Designing a nanobody against regulator of ribonuclease activity B

A surface that mixes carboxylates with aromatic and aliphatic side chains poses a chemical problem: a binder must cover the nonpolar groups while replacing the water that solvated the charges. Regulator of ribonuclease activity B, from Pseudomonadota, presented such a surface to a nanobody. All structures and binding effects described here were computed, and none was tested by experiment.

Target sequence: MNDDKQAIREINAVSSGDEVHVILHYLYVPSNEVANQISKDLKQRGFQVEERLGADCENWLVLAKHNAVPTEELIASVRQSLEEMMDSVGGEYDGWEAEMPDRDGNPPRLQ

Starting nanobody: EVQLVESGGGVVQPGGSLRLSCVASRITFGIHAMAWYRQTPGNQRDWLATIRSSGRTNYADSVKGRFTVSRDNAKNTVYLQMNSLRPEDTALYYCRDDRSEYWGQGTLVTVSS

A model of the two together, with the target as the first chain:
């Protein structure tokens, strides 16, 4: 049902619920021009941004990165904001991922 | 970063079926698009199929109607169901998202009589 809630639950099972993660949001847009426009807006909002042509060679991936604690409130708010942005340009918000925090090379643990 | 591990390849006769799996080698947090590719010797990797987080799928013409991509989020796994296999489907198969800088080892599919 709510895949974001499940993903956040999984993160909390392997880290404390208050750790900062690198969070990556996937945005697909119909052209390089739109990708450039969206990237400027996202940078102004504080994201680090990468652009690349998607696997289908038609859509462009705009990958928006930031550091945050991936709480339900944060993820819901960012999703809503990015979905609205995508609606305005004919793109698609395609979800997110969180990387494990860098803990001096230690693997993730449930302790 | 996430490493993806492909499996399920093997030797099959023309007309046969195989199901490939793509599993994260570490815990993946979140859901986003995943894609399947294949490569024959001396050629570039060819895109085959994508599944978006919305569940929407898209296929290359060469496999449309024969291949089906799906996902099981509880197992953090993406699948490629390959039916009506042909000798020209013989290749090394990979899964990857559009973010990744790396390719996995792939899983070999051989279709021969």
């Amino acid at each position: 049902m709510n895949d974001d809630k499940q993903a956040i639950r999984e993160i909390n099972a392997v880290s404390s619920g208050d750790e900062v993660h690198v969070i990556l949001h996937y945005l697909y847009v119909p052209s390089n021009e739109v990708a450039n426009q969206i990237s400027k807006d996202l940078k102004q909002r504080g994201f680090q941004v990468e652009e690349r042509l998607g696997a289908d060679c038609e859509n462009w991936l705009v990958l928006a990165k930031h550091n945050a604690v991936p709480t339900e409130e944060l993820i819901a708010s960012v999703r809503q904001s990015l979905e609205e942005m995508m609606d305005s340009v004919g793109g698609e918000y395609d979800g997110w991922e969180a990387e494990m925090p860098d803990r001096d090379g230690n693997p993730p643990r449930l302790q | 970063e996430v490493q993806l591990v492909e499996s399920g390849g093997g030797v099959v006769q023309p007309g046969g079926s195989l199901r490939l799996s793509c599993v994260a080698s570490r815990i993946t947090f979140g859901i986003h698009a995943m894609a399947w590719y294949r490569q024959t010797p001396g050629n570039q990797r060819d895109w085959l199929a994508t599944i978006r987080s919305s569940g929407r799928t898209n296929y290359a013409d060469s496999v449309k109607g024969r291949f089906t991509v799906s996902r099981d989020n509880a197992k953090n796994t993406v699948y490629l169901q390959m039916n009506s296999l042909r000798p020209e489907d013989t290749a090394l198969y990979y899964c990857r998202d559009d973010r990744s800088e790396y390719w996995g080892q792939g899983t070999l599919v051989t279709v021969s009589s």

Residues were numbered sequentially along each chain, without an antibody numbering scheme. Each candidate carried nanobody substitutions and was compared with the parent sequence, the best design up to that point.

1. The first candidate combined I31V in CDR1 with R52K in CDR2. Ile31 had touched target Asp3 and shared a backbone hydrogen bond with Trp96, while Arg52 lay against target Tyr28 and Asp94 and formed a salt bridge with Glu92. The predicted effect was positive, and this became the parent sequence. Val31 kept both contacts, and Lys52 kept the salt bridge but left Tyr28. No new contact explained the gain.

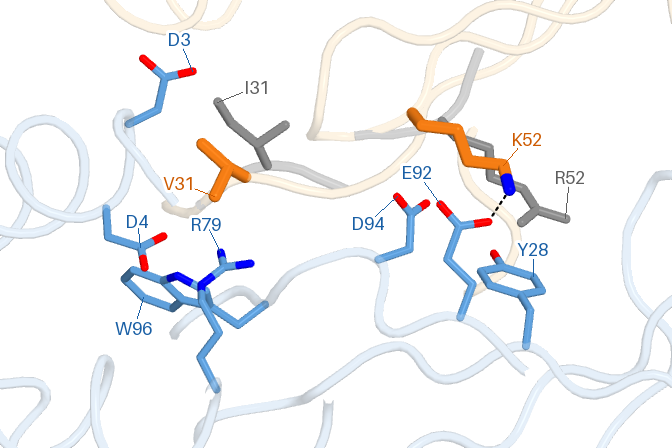
I31V and R52K near target Asp3, Tyr28, Glu92, Asp94 and Trp96, with old side chains gray, new ones orange and target residues blue. Dashes in these pictures mark polar contacts in a single prediction; only those that persist from model to model count as bonds in the text.

2. F29Y in CDR1 was paired with E101L in CDR3. Phe29 had rested on target Glu10, Ile11, Val14 and Met100, with a backbone hydrogen bond to Ala98; Glu101 had no steady partner. The candidate ranked worse. Tyr29 preserved those contacts and Leu101 only grazed target Arg52, leaving the cause unclear.

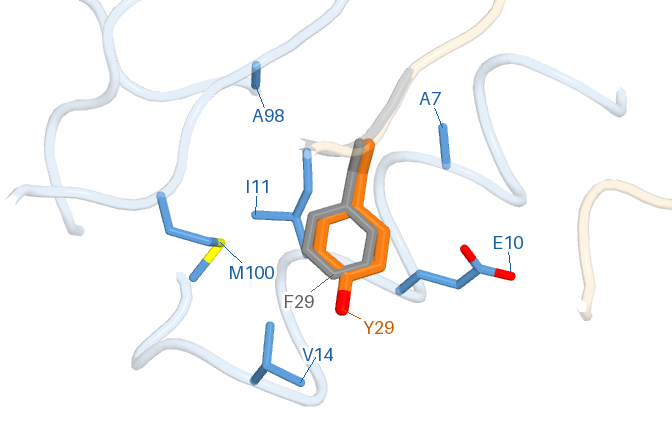
F29Y beside target Glu10, Ile11, Val14 and Met100.

3. V31T and H32Y altered CDR1, where Val31 met target Asp3 and Trp96, and His32 touched target Tyr26 and hydrogen-bonded to Glu97. This was a far poorer predicted binder. Thr31 behaved like valine, but Tyr32 lost the Glu97 bond, and the neighboring Ala33 lost its backbone bond to target Asp94. The larger ring may have fitted badly against this strand.

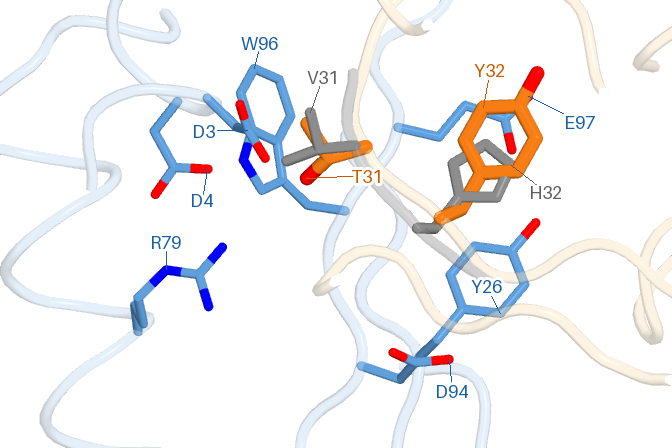
V31T and H32Y near target Asp3, Tyr26, Trp96 and Glu97.

4. S53Y in CDR2 accompanied R99K in CDR3. Ser53 had hydrogen-bonded to target Asp94 through both backbone and side chain. Arg99 had covered target Leu24, Tyr26 and Leu63 while forming salt bridges with Glu97 and Glu99. The predicted effect was negative. Tyr53 reached Asp3 but kept only the backbone bond to Asp94, and Lys99 lost Glu99. Either loss could have mattered.

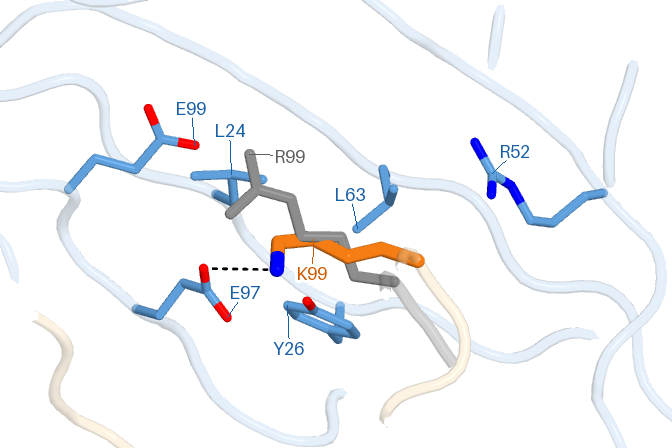
R99K among target Leu24, Tyr26, Leu63, Glu97 and Glu99.

5. A33G removed a methyl group from a CDR1 residue whose backbone bonded to target Asp94. The candidate ranked better and became the parent sequence. That bond persisted, and His32 gained one to target Tyr26, although Lys52 lost its salt bridge to Glu92. Glycine perhaps let the loop settle more comfortably against the strand.

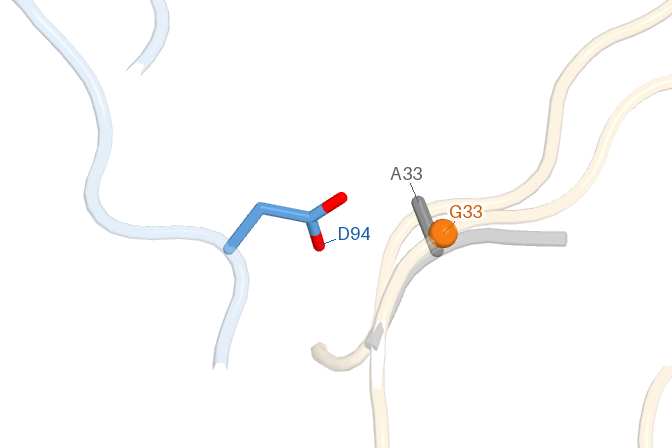
A33G beside target Asp94.

6. E101L was tried alone, replacing a glutamate that only brushed target Arg52. The result was a poorer predicted binder. Leucine made equally little contact, and His32 lost its bond to target Tyr26. Removing a negative charge near an arginine may have been costly, which could also have explained candidate 2.

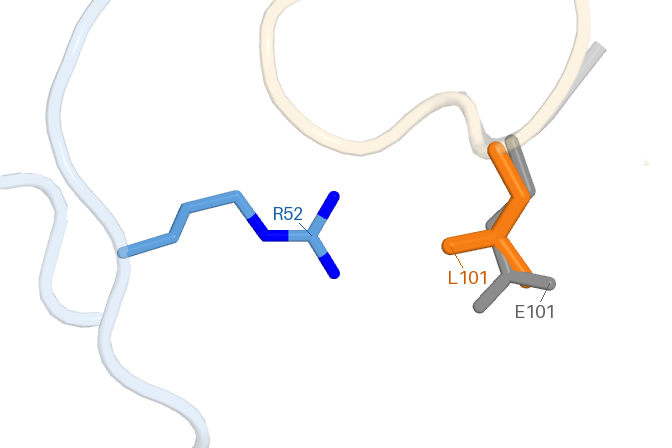
E101L near target Arg52.

7. G33Y and R99Y placed rings at the glycine bonded to target Asp94 and at the arginine spanning target Glu97 and Glu99. The predicted effect was strongly negative. Tyr33 reached target Tyr28, Ala55 and Asp56, while nanobody Asp98 lost its packing on Gly54 and Ala55. Tyr99 kept the nonpolar contacts and hydrogen-bonded to Glu99, but both salt bridges were gone. Crowding and lost charge were both plausible causes.

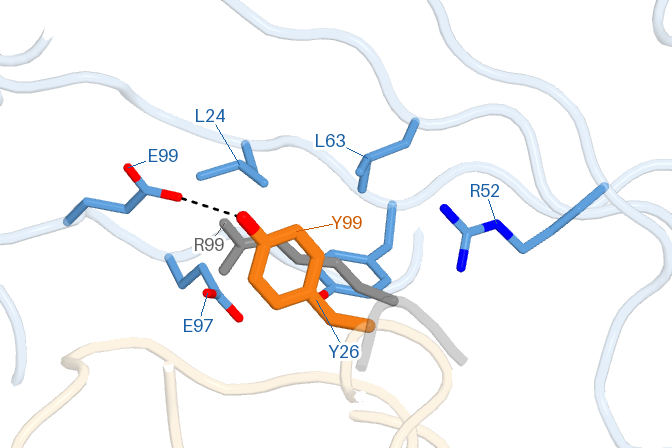
R99Y among target Leu24, Tyr26, Leu63, Glu97 and Glu99.

8. D97F joined R99K in CDR3. Asp97 had sat near the like charge of target Glu97, and Arg99 had paired with both target Glu97 and Glu99. The candidate ranked worse. Phe97 removed the repulsion but scarcely reached target Tyr26, and Lys99 again missed Glu99. Arginine's broad guanidinium group was probably better at spanning two carboxylates, though the substitutions were not separated.

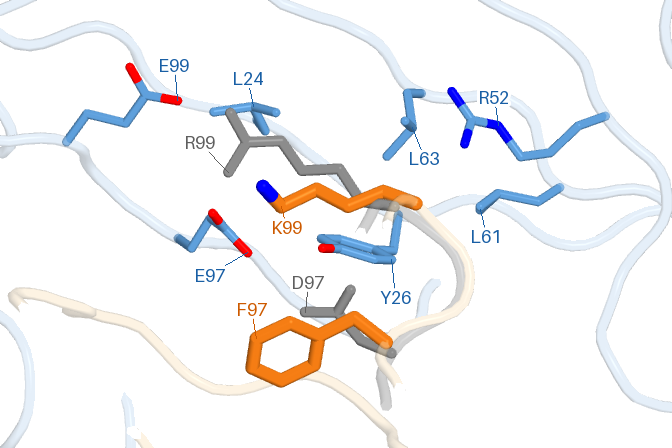
D97F and R99K near target Tyr26, Glu97 and Glu99.

9. F29Y was combined with K52R. Phe29 had covered the target patch around Ile11 and Val14, and Lys52 had touched target Glu92 and Asp94 without a salt bridge. This was a better predicted binder and was carried forward as the parent sequence. Tyr29 made the same contacts as phenylalanine, while Arg52 regained Tyr28 and the Glu92 salt bridge. The contacts pointed toward arginine, but its contribution was not isolated.

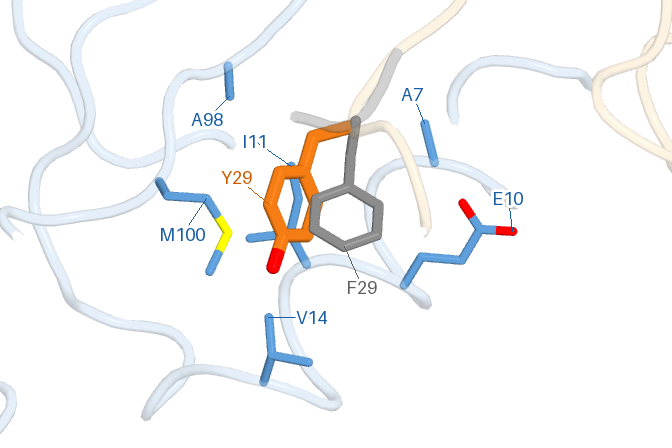
F29Y beside target Glu10, Ile11, Val14 and Met100.

10. A35I enlarged a CDR1 residue that just reached target Ala55. The ranking was essentially unchanged, so the parent sequence stayed. Ile35 sat against Ala55, and the hydrogen bond to target Tyr26 passed from nanobody His32 to Asp97. There was apparently room for bulk, but little reward.

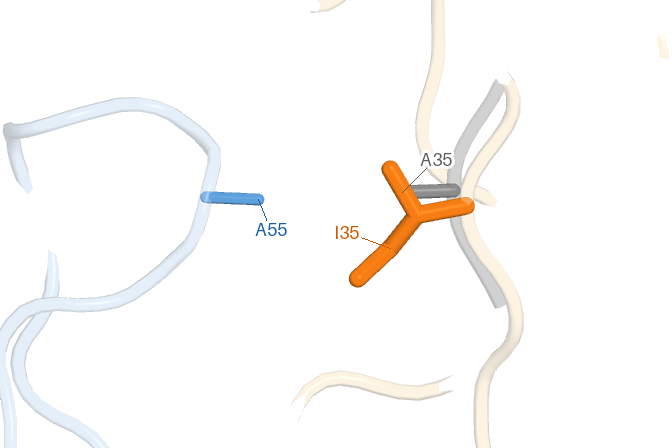
A35I beside target Ala55.

11. V31I came with H32K. Val31 had held only its backbone bond to target Trp96, and His32 had hydrogen-bonded to target Tyr26 and Glu97. The predicted effect was neutral. Ile31 touched Asp3, and Lys32 lay against Tyr26 and formed a salt bridge with Glu97, which plausibly made up for histidine's bonds.

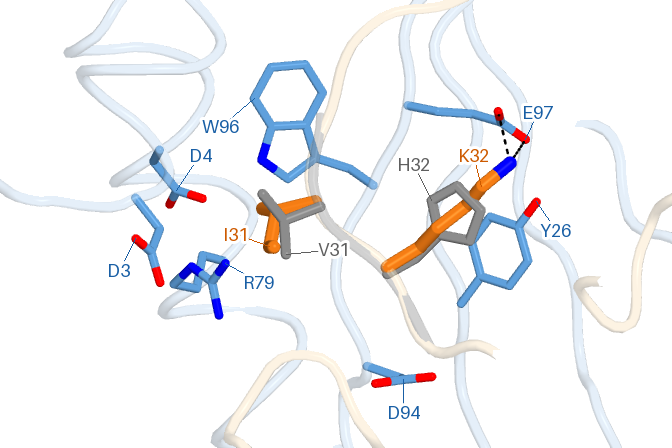
V31I and H32K near target Asp3, Tyr26, Trp96 and Glu97.

12. Y29R was paired with T50I in CDR2. Tyr29 had covered target Glu10, Ile11, Val14 and Met100, whereas Thr50 hardly touched target Ala55. The candidate ranked about level with the parent sequence. Arg29 retained only Ile11 and the backbone bond to Ala98, and Ile50 remained peripheral. The ring's wider coverage seemed dispensable, unless other changes had compensated.

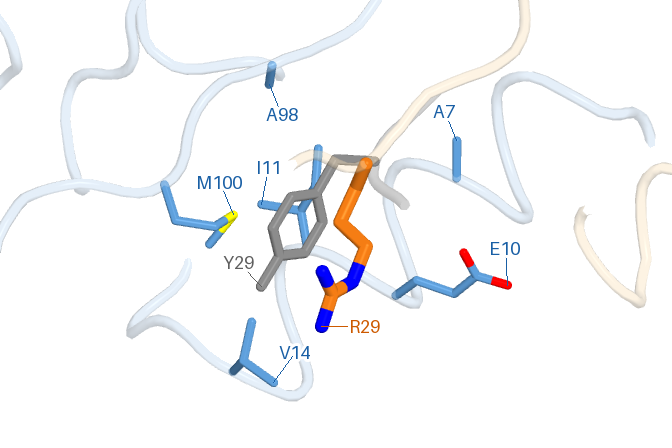
Y29R beside target Glu10, Ile11, Val14 and Ala98.

13. V31I and A35I enlarged the residues next to target Trp96 and Ala55, respectively. Predicted binding hardly moved. Ile31 added contact with target Asp3 and Ile35 with Ala55, while His32 lost its bond to Tyr26. Extra aliphatic surface again seemed to offer little.

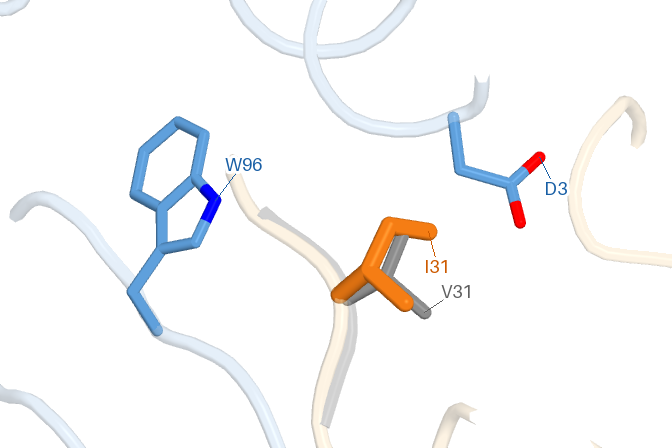
V31I near target Asp3 and Trp96.

14. Y29F and H32Y changed the ring lying on target Ile11 and Val14 and the histidine bonded to target Tyr26 and Glu97. The predicted effect was negative. Phe29 kept all the contacts of tyrosine, but Tyr32 made neither of histidine's hydrogen bonds. As in candidate 3, position 32 was the likelier cause.

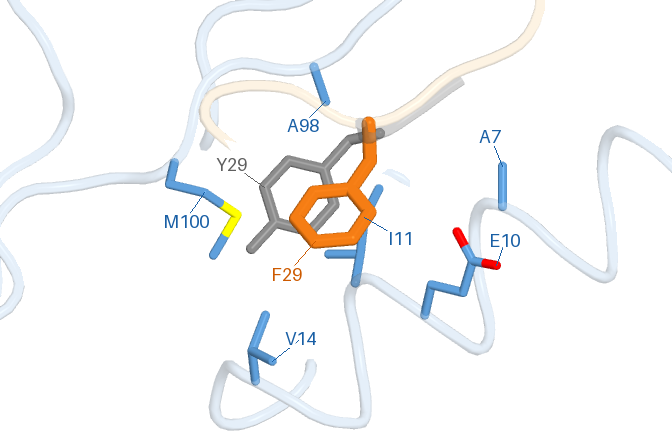
Y29F beside target Glu10, Ile11, Val14 and Met100.

15. H32Y and G33Y replaced adjacent residues that bonded to target Tyr26 and Glu97 and to Asp94, respectively. The candidate ranked far worse. Both rings touched the target, but all those hydrogen bonds vanished, and framework Trp47 left target Ala55 and Asp56. The added bulk probably shifted the nanobody on the surface.

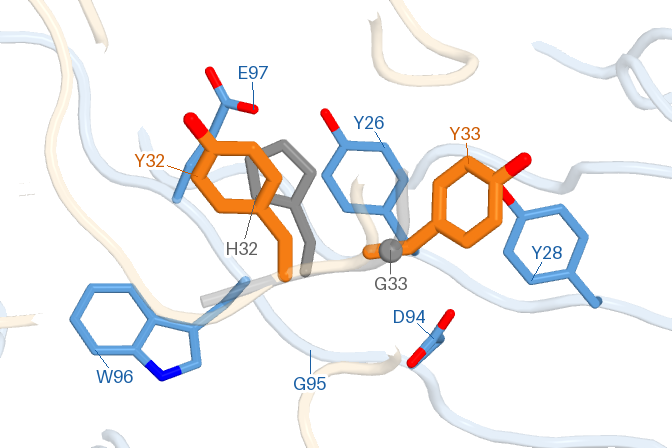
H32Y and G33Y near target Tyr26, Asp94, Trp96 and Glu97.

16. G30M and A35V enlarged CDR1 residues that had lightly touched the target, Gly30 at Ala7, Trp96 and Glu97, and Ala35 at Ala55. This gave a poorer predicted binder. Val35 met Ala55, but Met30 found no steady partner, and Tyr29 lost its backbone bond to target Ala98. Since position 35 had tolerated isoleucine, the loop may have depended on glycine's flexibility at 30.

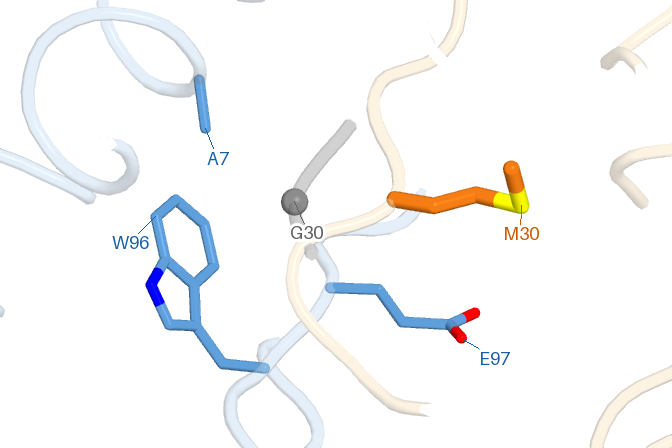
G30M near target Ala7, Trp96 and Glu97.

17. Y29L and R52L put leucine in place of the ring on the target's Ile11 patch and the arginine paired with target Glu92. The predicted effect was large and negative. Leu29 lost Val14 and Met100, while Leu52 lost Tyr28 and the salt bridge. Candidate 12 had tolerated reduced packing at 29, so an uncharged residue against Glu92 and Asp94 was the stronger suspect.

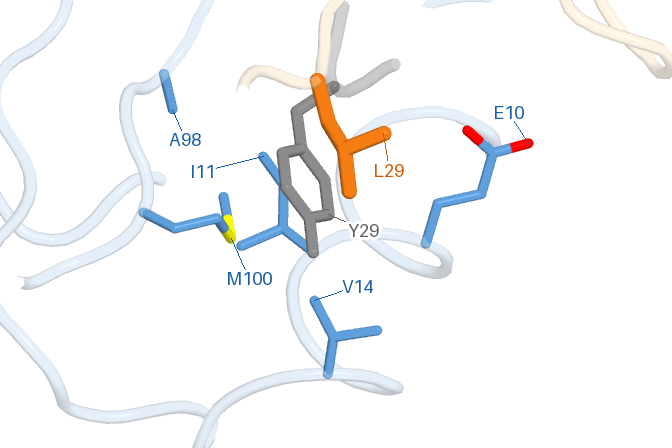
Y29L beside target Glu10, Ile11, Val14 and Met100.

18. S53T added a methyl group to the serine that bonded to both the side chain and backbone of target Asp94. The candidate ranked worse. Thr53 lost the bond from its hydroxyl to that backbone, and His32 lost its bond to target Tyr26. Branching probably disturbed the hydroxyl's placement.

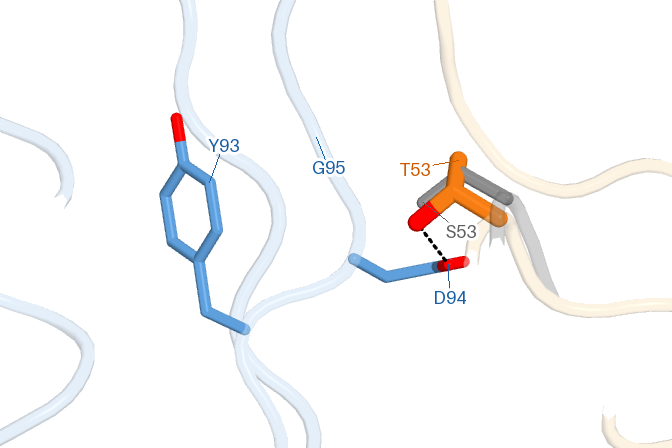
S53T near target Tyr93, Asp94 and Gly95.

19. V31Q made a polar residue of the valine whose backbone bonded to target Trp96. It was neither a better nor a poorer predicted binder. Gln31 kept that bond and added nothing, suggesting that this position worked mainly through its backbone.

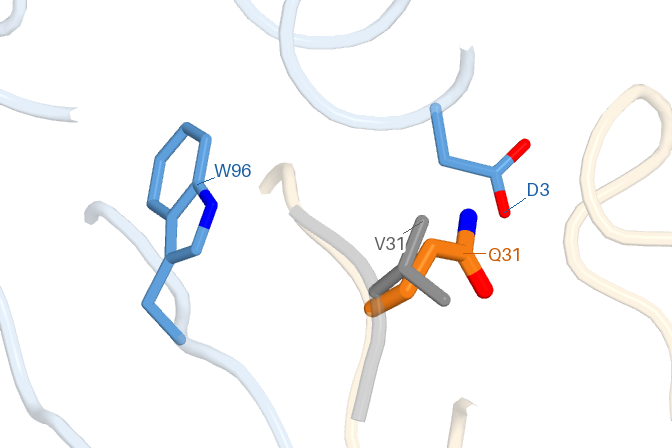
V31Q near target Asp3 and Trp96.

Candidate 9 was the best overall. It differed from the start by F29Y, I31V and A33G, ranked far better, and had a confidently modeled interface.

Final nanobody: EVQLVESGGGVVQPGGSLRLSCVASRITYGVHGMAWYRQTPGNQRDWLATIRSSGRTNYADSVKGRFTVSRDNAKNTVYLQMNSLRPEDTALYYCRDDRSEYWGQGTLVTVSS

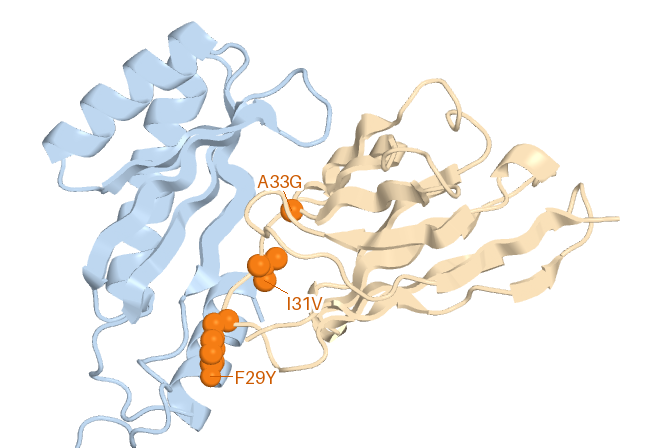
The final complex, with the target pale blue, the nanobody pale orange and side chains that differ from the start as orange spheres.

The predictions favored a binder that matched the target's acidic strand with backbone hydrogen bonds and compact or cationic side chains. Nanobody positions 29, 31 and 33 bonded through their backbones to target Ala98, Trp96 and Asp94. The side chains at 29 and 31 allowed some variety, while glycine was preferred at 33 and probably at 30. Position 32 suited histidine or lysine facing target Glu97, and position 53 suited serine at Asp94.

The favored designs also kept a positive charge at 52 near target Glu92, and arginine at 99 to cover target Leu24, Tyr26 and Leu63 while pairing with Glu97 and Glu99. Nanobody Trp47, Arg56 and Asp98 contributed contacts but were never varied. The predictions argued against threonine at 53 and leucine at 101 and, on the evidence of paired substitutions only, against tyrosine at 32, 33 or 53, leucine at 52 and any tested replacement of Arg99.